Mutating a nanobody against YcfA

The target is the protein YcfA, or possibly one domain of it. The site considered here spans a short stretch of beta strand and the helices and loops beside it.

Target sequence: MKSISGKEFAKILEQNGWQLLRINGSHHIYGKPNNPARISVPIHGNQALKPGLLRYFLKVANLTDNDL

The binder is a nanobody of 120 residues, with three binding loops, CDR1 to CDR3.

Starting sequence: QVQLQESGGGLVQPGGSLRLSCTASESILIASEVGWYRQISGKERELVARINMRTGKTDYSDSVKGRFTITRDNTKNTVYLQMNSLKRGDTAVYYCNARFEVQGFFLEIWGQGTQVTVSS

Predicted starting complex, target first:
């Protein structure tokens, strides 16, 4: 499983029905109808989400490796 | 899909006790913070208690200090809110919240809520 940057993850979220709810500084905050999670993504850094935590975030977003 | 499940709510007399449970479908141990919030009818959701999952440090709203205790049981993947000396003003829907902050990413998950009613 590869690492994913904030910008890359935000694009994947948008492609899968997650909506940008607001911008808070350098973070874009996403939500999806009928999903209780909120995901804040750092857009302007080059930090990448580690594979273990990426797997957890994918589960929360109801996504799999195939959506990457 | 990760979900938080609250349980333990119900009807209780003033002065009584209840223990709320928040169980996660996946490990809650990687959360940075877990907390209990409540929504009193006609008001906005407010913090009740929270626990820092790295340090164990707890924080309580002034209205519940000395009466409520937040604890965790890592072996059961569960966080508890012990509510003692309940008052009519504690009547609310109680929500569990888990926050995950790492590498600049932030994730927040809410439970569905459990009703606590304090009435004689």
């Amino acid at each position: 499983m590869k690492s994913i940057s904030g910008k890359e993850f935000a694009k994947i979220l948008e492609q899968n029905g997650w909506q940008l709810l607001r911008i808070n500084g350098s973070h874009h905050i996403y939500g999806k109808p009928n999903n209780p999670a909120r995901i804040s993504v750092p857009i302007h850094g080059n930090q990448a989400l580690k594979p273990g935590l990426l797997r957890y975030f994918l589960k929360v977003a109801n996504l799999t490796d195939n959506d990457l | 899909q990760v979900q938080l499940q609250e349980s333990g709510g119900g009807l209780v007399q003033p002065g009584g006790s209840l223990r709320l449970s928040c169980t996660a479908s996946e490990s809650i141990l990687i959360a940075s913070e877990v907390g209990w919030y409540r929504q009193i009818s006609g008001k906005e959701r407010e913090l009740v208690a929270r626990i820092n999952m790295r340090t164990g440090k707890t924080d309580y709203s002034d209205s519940v200090k000395g009466r409520f205790t937040i604890t965790r049981d890592n072996t059961k993947n569960t966080v508890y809110l012990q509510m003692n000396s309940l008052k009519r003003g504690d009547t609310a829907v109680y929500y569990c919240n888990a926050r995950f902050e790492v590498q600049g990413f932030f994730l927040e998950i809410w439970g569905q809520g459990t009703q606590v009613t304090v009435s004689s």

All structures and effects on binding are computed estimates, untested by experiment. Numbering runs sequentially along each chain and follows no antibody scheme. Mutated residues always belong to the binder, and the residues they touch to the target. Each mutant is made from, and compared with, the best design so far, called the incumbent.

Problem: The starting design has no reliable modeled placement on the target, so its contacts are unknown. If you try Phe106 to Thr in CDR3, what predicted outcome would you anticipate?

Solution: An improvement, and this mutant becomes the incumbent. Thr106 forms a backbone-to-backbone hydrogen bond with target Ser40. Threonine favors extended backbones, which may help the loop lie along the target's strand.

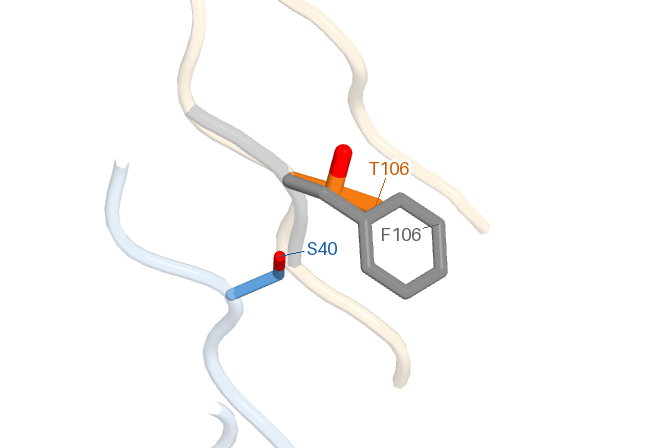
Phe106 to Thr beside target Ser40, with the old side chain gray, the new one orange and target residues blue. Here and below, any dashes link polar atoms that lie close in one sampled model; the text counts only contacts that most of the models share.

Problem: Ser32 in CDR1 has no lasting contact, while Gln103 in CDR3 rests against Leu49 and Lys50 and hydrogen-bonds to the Lys50 backbone. Is the predicted effect of Ser32 to Asp with Gln103 to Asn positive, negative or null?

Solution: Positive, and both are kept. Asp32 also makes no contact, Asn103 bonds to the Ala48 backbone, and binder Phe105 now touches Gln47. The shorter amide may suit this target loop, though neither mutation is tested alone.

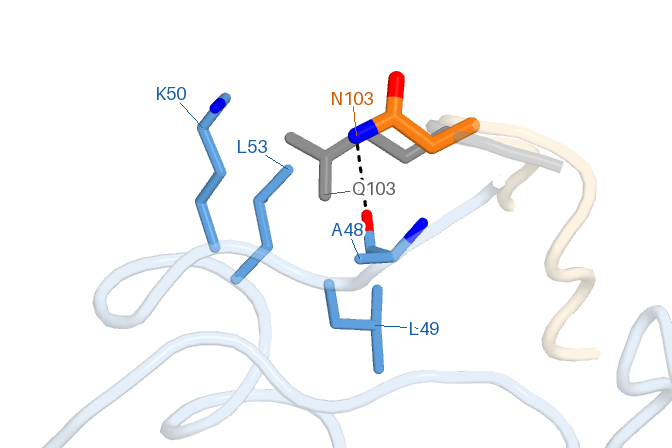
Gln103 to Asn near target Ala48, Leu49, Lys50 and Leu53.

Problem: Glu101 in CDR3 makes no consistent contact. Is Glu101 to Asp expected to enhance or reduce affinity?

Solution: It is expected to do neither, and the incumbent stays. Asp101 keeps the charge and likewise stays clear of the target.

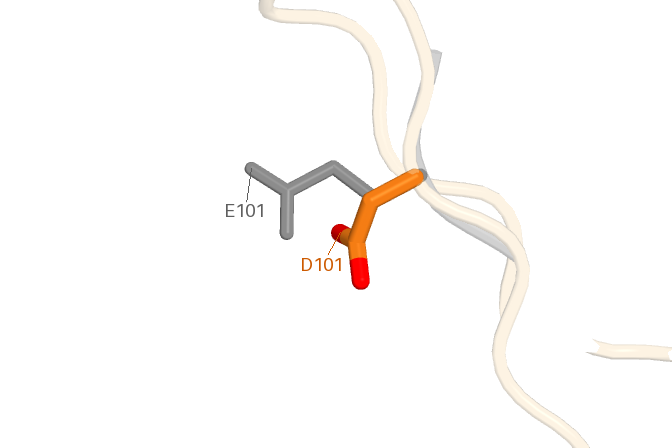
Glu101 to Asp, with no target residue near enough to draw.

Problem: In CDR3, Val102 lies against Leu53 and Phe57, and Glu108 pairs its backbone with that of Arg38. Will Val102 to Ile with Glu108 to Thr let the binder engage more strongly in the model?

Solution: No, far less strongly, and both are dropped. The mutant has no dependable placement. Crowding at 102 or the lost negative charge near Arg38 could be responsible.

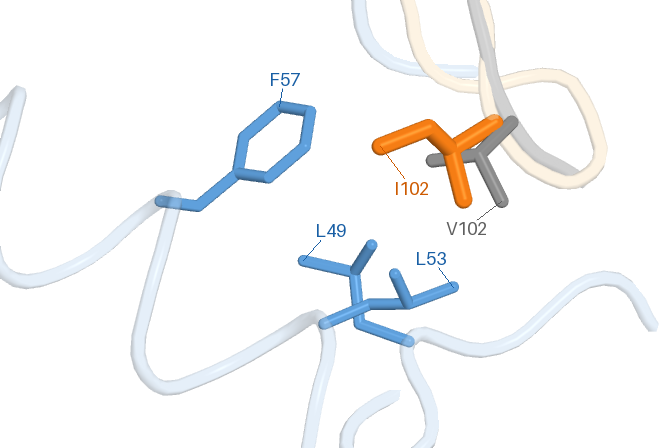
Val102 to Ile near target Leu49, Leu53 and Phe57.

Problem: Phe100 in CDR3 has no regular contact, and Val102 touches Leu53 and Phe57. What predicted outcome would you anticipate from Phe100 to Leu with Val102 to Ala?

Solution: A large improvement, giving a new incumbent. Leu100 packs against Tyr56, Ala102 only grazes Leu49 and Leu53, and binder Ile30 now reaches Leu53. Together, the smaller side chains may let the loops settle onto the hydrophobic helix face.

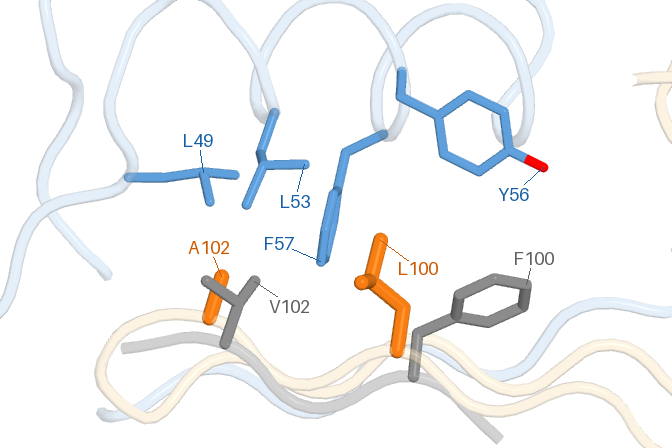
Phe100 to Leu and Val102 to Ala near target Leu49, Leu53, Tyr56 and Phe57.

Problem: Ile30 in CDR1 touches Leu53 and Tyr56. In CDR3, Asn103 touches Gln47 and bonds to the Ala48 backbone, and Ile109 touches Pro36 and Val60. Is the predicted effect of Ile30 to Thr, Asn103 to Gln and Ile109 to Phe positive, negative or null?

Solution: Strongly negative, so none is kept. Gln103 bonds to the Ala48 and Lys50 backbones, Phe109 adds Ala37, and binder Gln1 bonds to Asn62. However, Thr30 loses the helix, binder Val2 leaves Lys59 and Val60, and binder Phe105 leaves Ser5. The lost packing plausibly outweighs the new contacts.

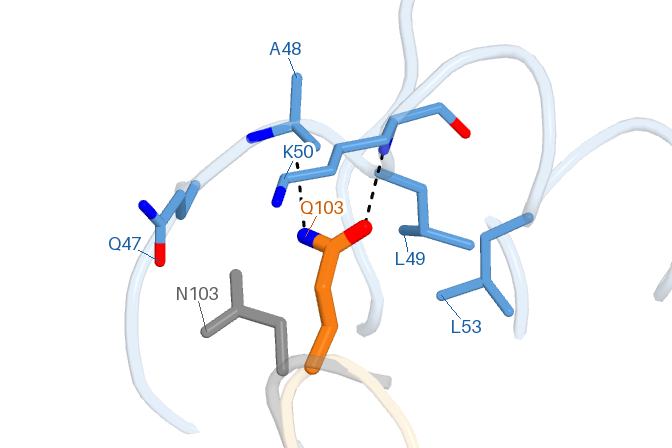
Asn103 to Gln near target Gln47, Ala48, Leu49, Lys50 and Leu53.

Problem: Leu100 touches Tyr56, Ala102 brushes Leu49 and Leu53, and Ile109 meets Pro36 and Val60. Is combining Leu100 to Arg, Ala102 to Ser and Ile109 to Leu expected to enhance or reduce affinity?

Solution: It is expected to reduce it sharply, and the incumbent stays. No convincing complex emerges. Charged or polar groups probably suit the hydrophobic helix poorly, though the altered shape at 109 may also matter.

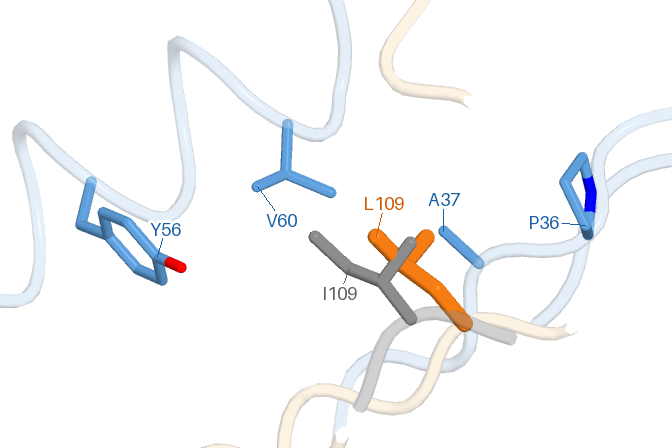
Ile109 to Leu near target Pro36, Ala37, Tyr56 and Val60.

Problem: Arg54 in CDR2 has no lasting contact. Will Arg54 to Lys let the binder engage more strongly in the model?

Solution: No, about as strongly, and it is not adopted. Lys54 keeps the positive charge and also stays off the target.

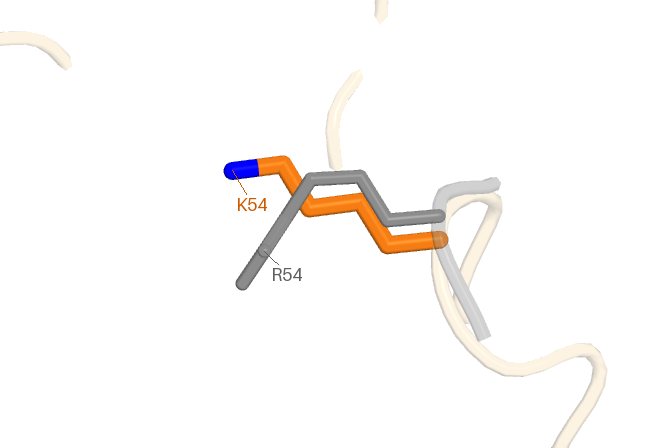
Arg54 to Lys, with no target residue in drawing range.

Problem: Glu108 makes a backbone hydrogen bond with Arg38. If you try Glu108 to Lys, what predicted outcome would you anticipate?

Solution: A steep decline, and the mutant is discarded. Its placement becomes uncertain. Lysine could make the same backbone bond, so repulsion from the positive Arg38 is a likelier cause.

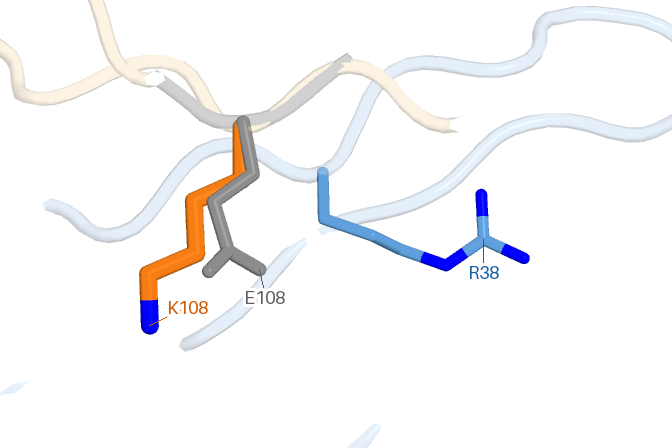
Glu108 to Lys, overlaid on the earlier design's pose beside target Arg38.

Problem: Ala31 in CDR1 makes no consistent contact. Is the predicted effect of Ala31 to Ile positive, negative or null?

Solution: Positive, and this mutant takes over. Ile31 lightly touches Tyr56, and binder Gln1 gains a backbone bond with Lys59. The larger side chain may extend the hydrophobic cover of the helix.

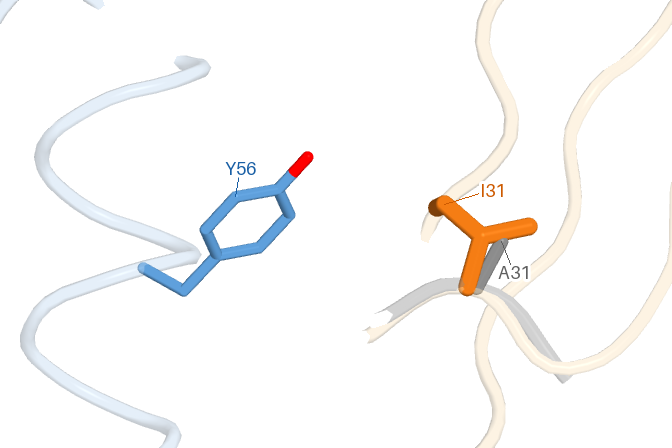
Ala31 to Ile near target Tyr56.

Problem: Leu29 and Glu33 in CDR1 and Met53 in CDR2 all lack regular contacts. Is combining Leu29 to Ser, Glu33 to Ser and Met53 to Leu expected to enhance or reduce affinity?

Solution: It is expected to enhance it, and all three are kept. None of the new residues holds a contact, and binder Gln1 loses its bond with Lys59, so the contacts do not explain the gain.

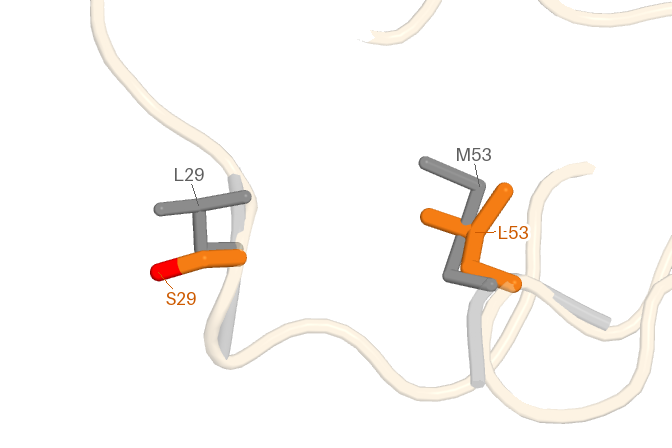
Binder Leu29 to Ser and Met53 to Leu, with no target residue near enough to draw.

Problem: Ile109 sits against Pro36 and Val60. Will Ile109 to Val let the binder engage more strongly in the model?

Solution: No, far less strongly, and the incumbent stays. Removing a single methylene group leaves the complex without a clear arrangement, which suggests that this spot needs isoleucine's reach and shape.

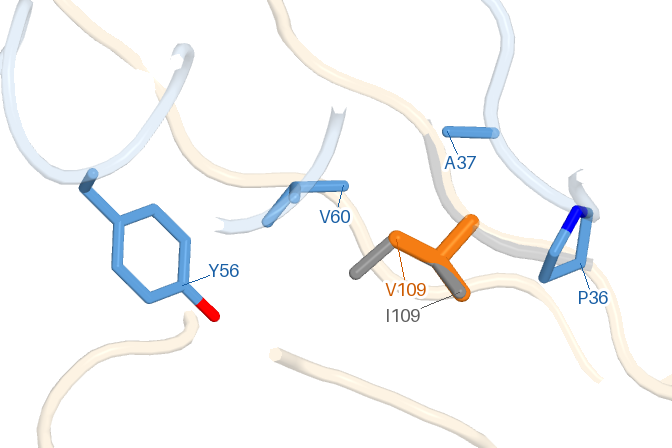
Ile109 to Val, overlaid on the earlier design's pose near target Pro36, Ala37, Tyr56 and Val60.

Problem: Asn103 touches Gln47 and bonds to the Ala48 backbone. If you try Asn103 to Tyr, what predicted outcome would you anticipate?

Solution: Essentially no change, so Asn103 remains. Tyr103 lies across Ala48, Leu49, Lys50 and Leu53, while binder Val2 loses Val60. The ring's packing may roughly offset the lost hydrogen bond.

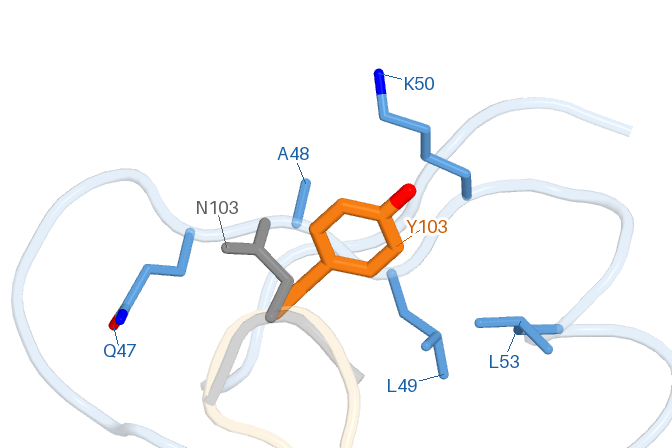
Asn103 to Tyr near target Gln47, Ala48, Leu49, Lys50 and Leu53.

Problem: Leu100 now touches both Tyr56 and Phe57, and Asn103 meets Gln47 and Ala48. Is the predicted effect of Leu100 to Tyr with Asn103 to Gln positive, negative or null?

Solution: Strongly negative, and both are dropped. The mutant finds no settled position. A ring at 100 may fit poorly, consistent with the earlier gain when Phe100 was replaced, but Gln103 could share the blame.

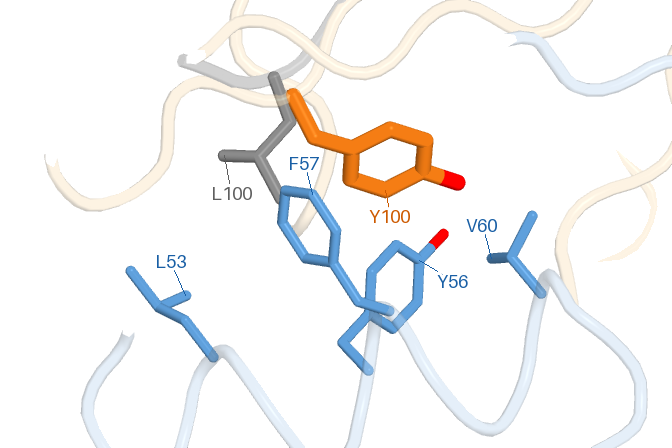
Leu100 to Tyr, overlaid on the earlier design's pose near target Leu53, Tyr56, Phe57 and Val60.

Problem: Ile30 rests on Leu53 and Tyr56. Is Ile30 to Thr, on its own, expected to enhance or reduce affinity?

Solution: It is expected to reduce it greatly, and the incumbent stays. No reliable complex is modeled. Threonine is branched like isoleucine but smaller and polar, so hydrophobic packing here appears important.

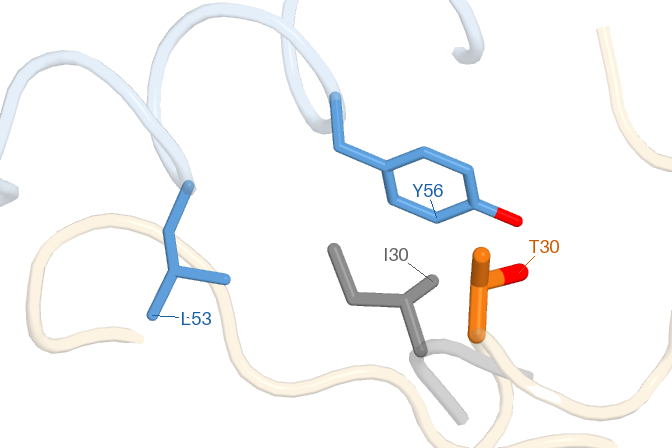
Ile30 to Thr, overlaid on the earlier design's pose near target Leu53 and Tyr56.

Problem: Ile30 touches Leu53 and Tyr56, and the backbone of Gly104 in CDR3 hydrogen-bonds to His27. Will Ile30 to Glu with Gly104 to His let the binder engage more strongly in the model?

Solution: No, far less strongly, and neither is kept. The placement is again uncertain. Glu30 would put a charge on a hydrophobic patch, and histidine may disturb a bend that glycine allows.

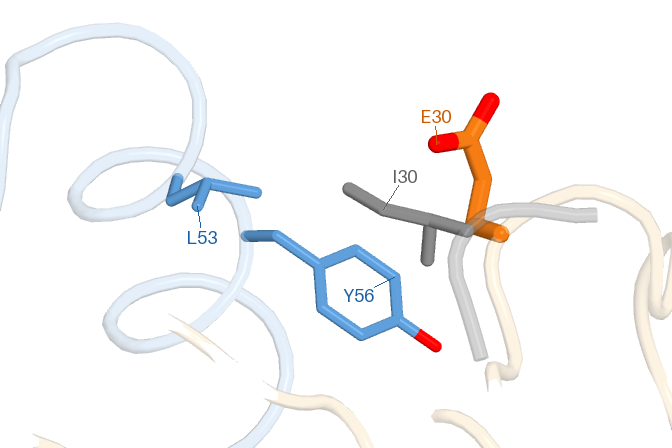
Ile30 to Glu, overlaid on the earlier design's pose near target Leu53 and Tyr56.

Problem: Ile30 covers Leu53 and Tyr56, and Leu100 covers Tyr56 and Phe57. What predicted outcome would you anticipate from Ile30 to Met with Leu100 to Lys?

Solution: A large decline, so the incumbent stays. The mutant cannot be placed with confidence. Methionine is still hydrophobic, so the charge at 100 is the likelier culprit, though the loss of branching at 30 may contribute.

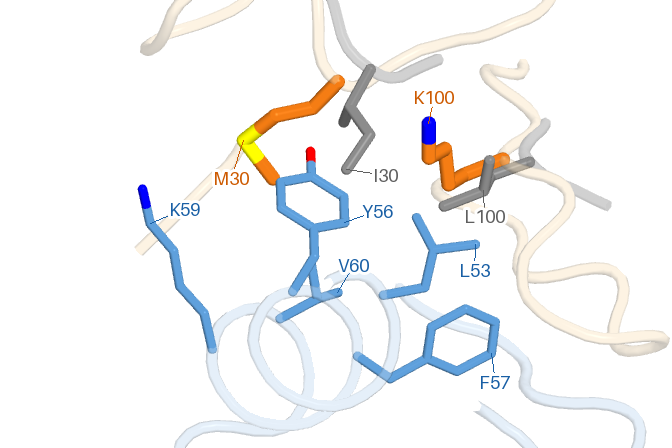
Ile30 to Met and Leu100 to Lys, overlaid on the earlier design's pose near target Leu53, Tyr56 and Phe57.

Problem: Phe105 in CDR3 nestles among Ser5, Gly6, Phe9, Val41, Pro42, Gln47, Ala48, Leu49 and Phe57. Glu108 pairs with Arg38, and Ile109 touches Pro36 and Val60. Is the predicted effect of Phe105 to Leu, Glu108 to Asp and Ile109 to Ser positive, negative or null?

Solution: Strongly negative, and all are dropped. No trustworthy arrangement remains. Leucine may underfill the pocket, but since even valine is poorly tolerated at 109, Ser109 alone could account for the result.

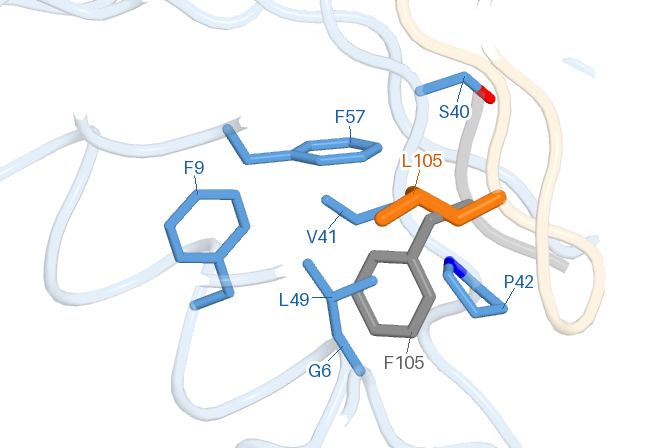
Phe105 to Leu, overlaid on the earlier design's pose near target Phe9, Val41, Pro42, Leu49 and Phe57.

The best design overall is the mutant that introduces Ser29, Ser33 and Leu53 into the binder, on top of Ile31, Asp32, Leu100, Ala102, Asn103 and Thr106. Its modeled interface is confident, and it is predicted to bind far better than the start.

Final sequence: QVQLQESGGGLVQPGGSLRLSCTASESISIIDSVGWYRQISGKERELVARINLRTGKTDYSDSVKGRFTITRDNTKNTVYLQMNSLKRGDTAVYYCNARLEANGFTLEIWGQGTQVTVSS

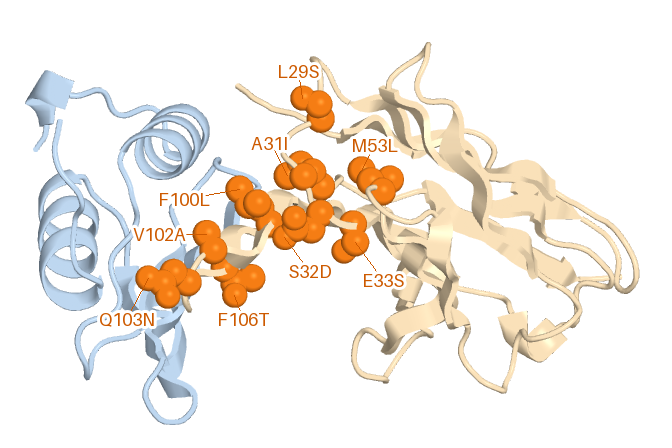
The final complex, with the target pale blue, the binder pale orange and side chains that differ from the start as orange spheres.

The predictions favor a CDR3 that runs along the target's strand, with binder Thr106, Glu108 and framework Trp110 pairing backbones with target Ser40, Arg38 and Pro36. Between them, binder Leu107 packs against Ile39 and the helix, and Ile109 against Pro36 and Val60. Binder Phe105 fills the neighboring pocket, while Gly104 and Asn103 bond to target His27 and Ala48, although tyrosine serves about as well at 103.

Against the helix face of target Leu53, Tyr56 and Phe57, the predictions favor aliphatic side chains on the binder: Ile30, Ile31, and Leu100 together with a small Ala102. At the edge, binder Glu26 forms a salt bridge with Lys59 and binder Val2 touches Val60, though neither is mutated here.

Single mutations argue most clearly against threonine at binder position 30, lysine at 108 and valine at 109. Combined mutations also suggest, less firmly, avoiding charges or rings at 100 and leaving Gly104 and Phe105 in place.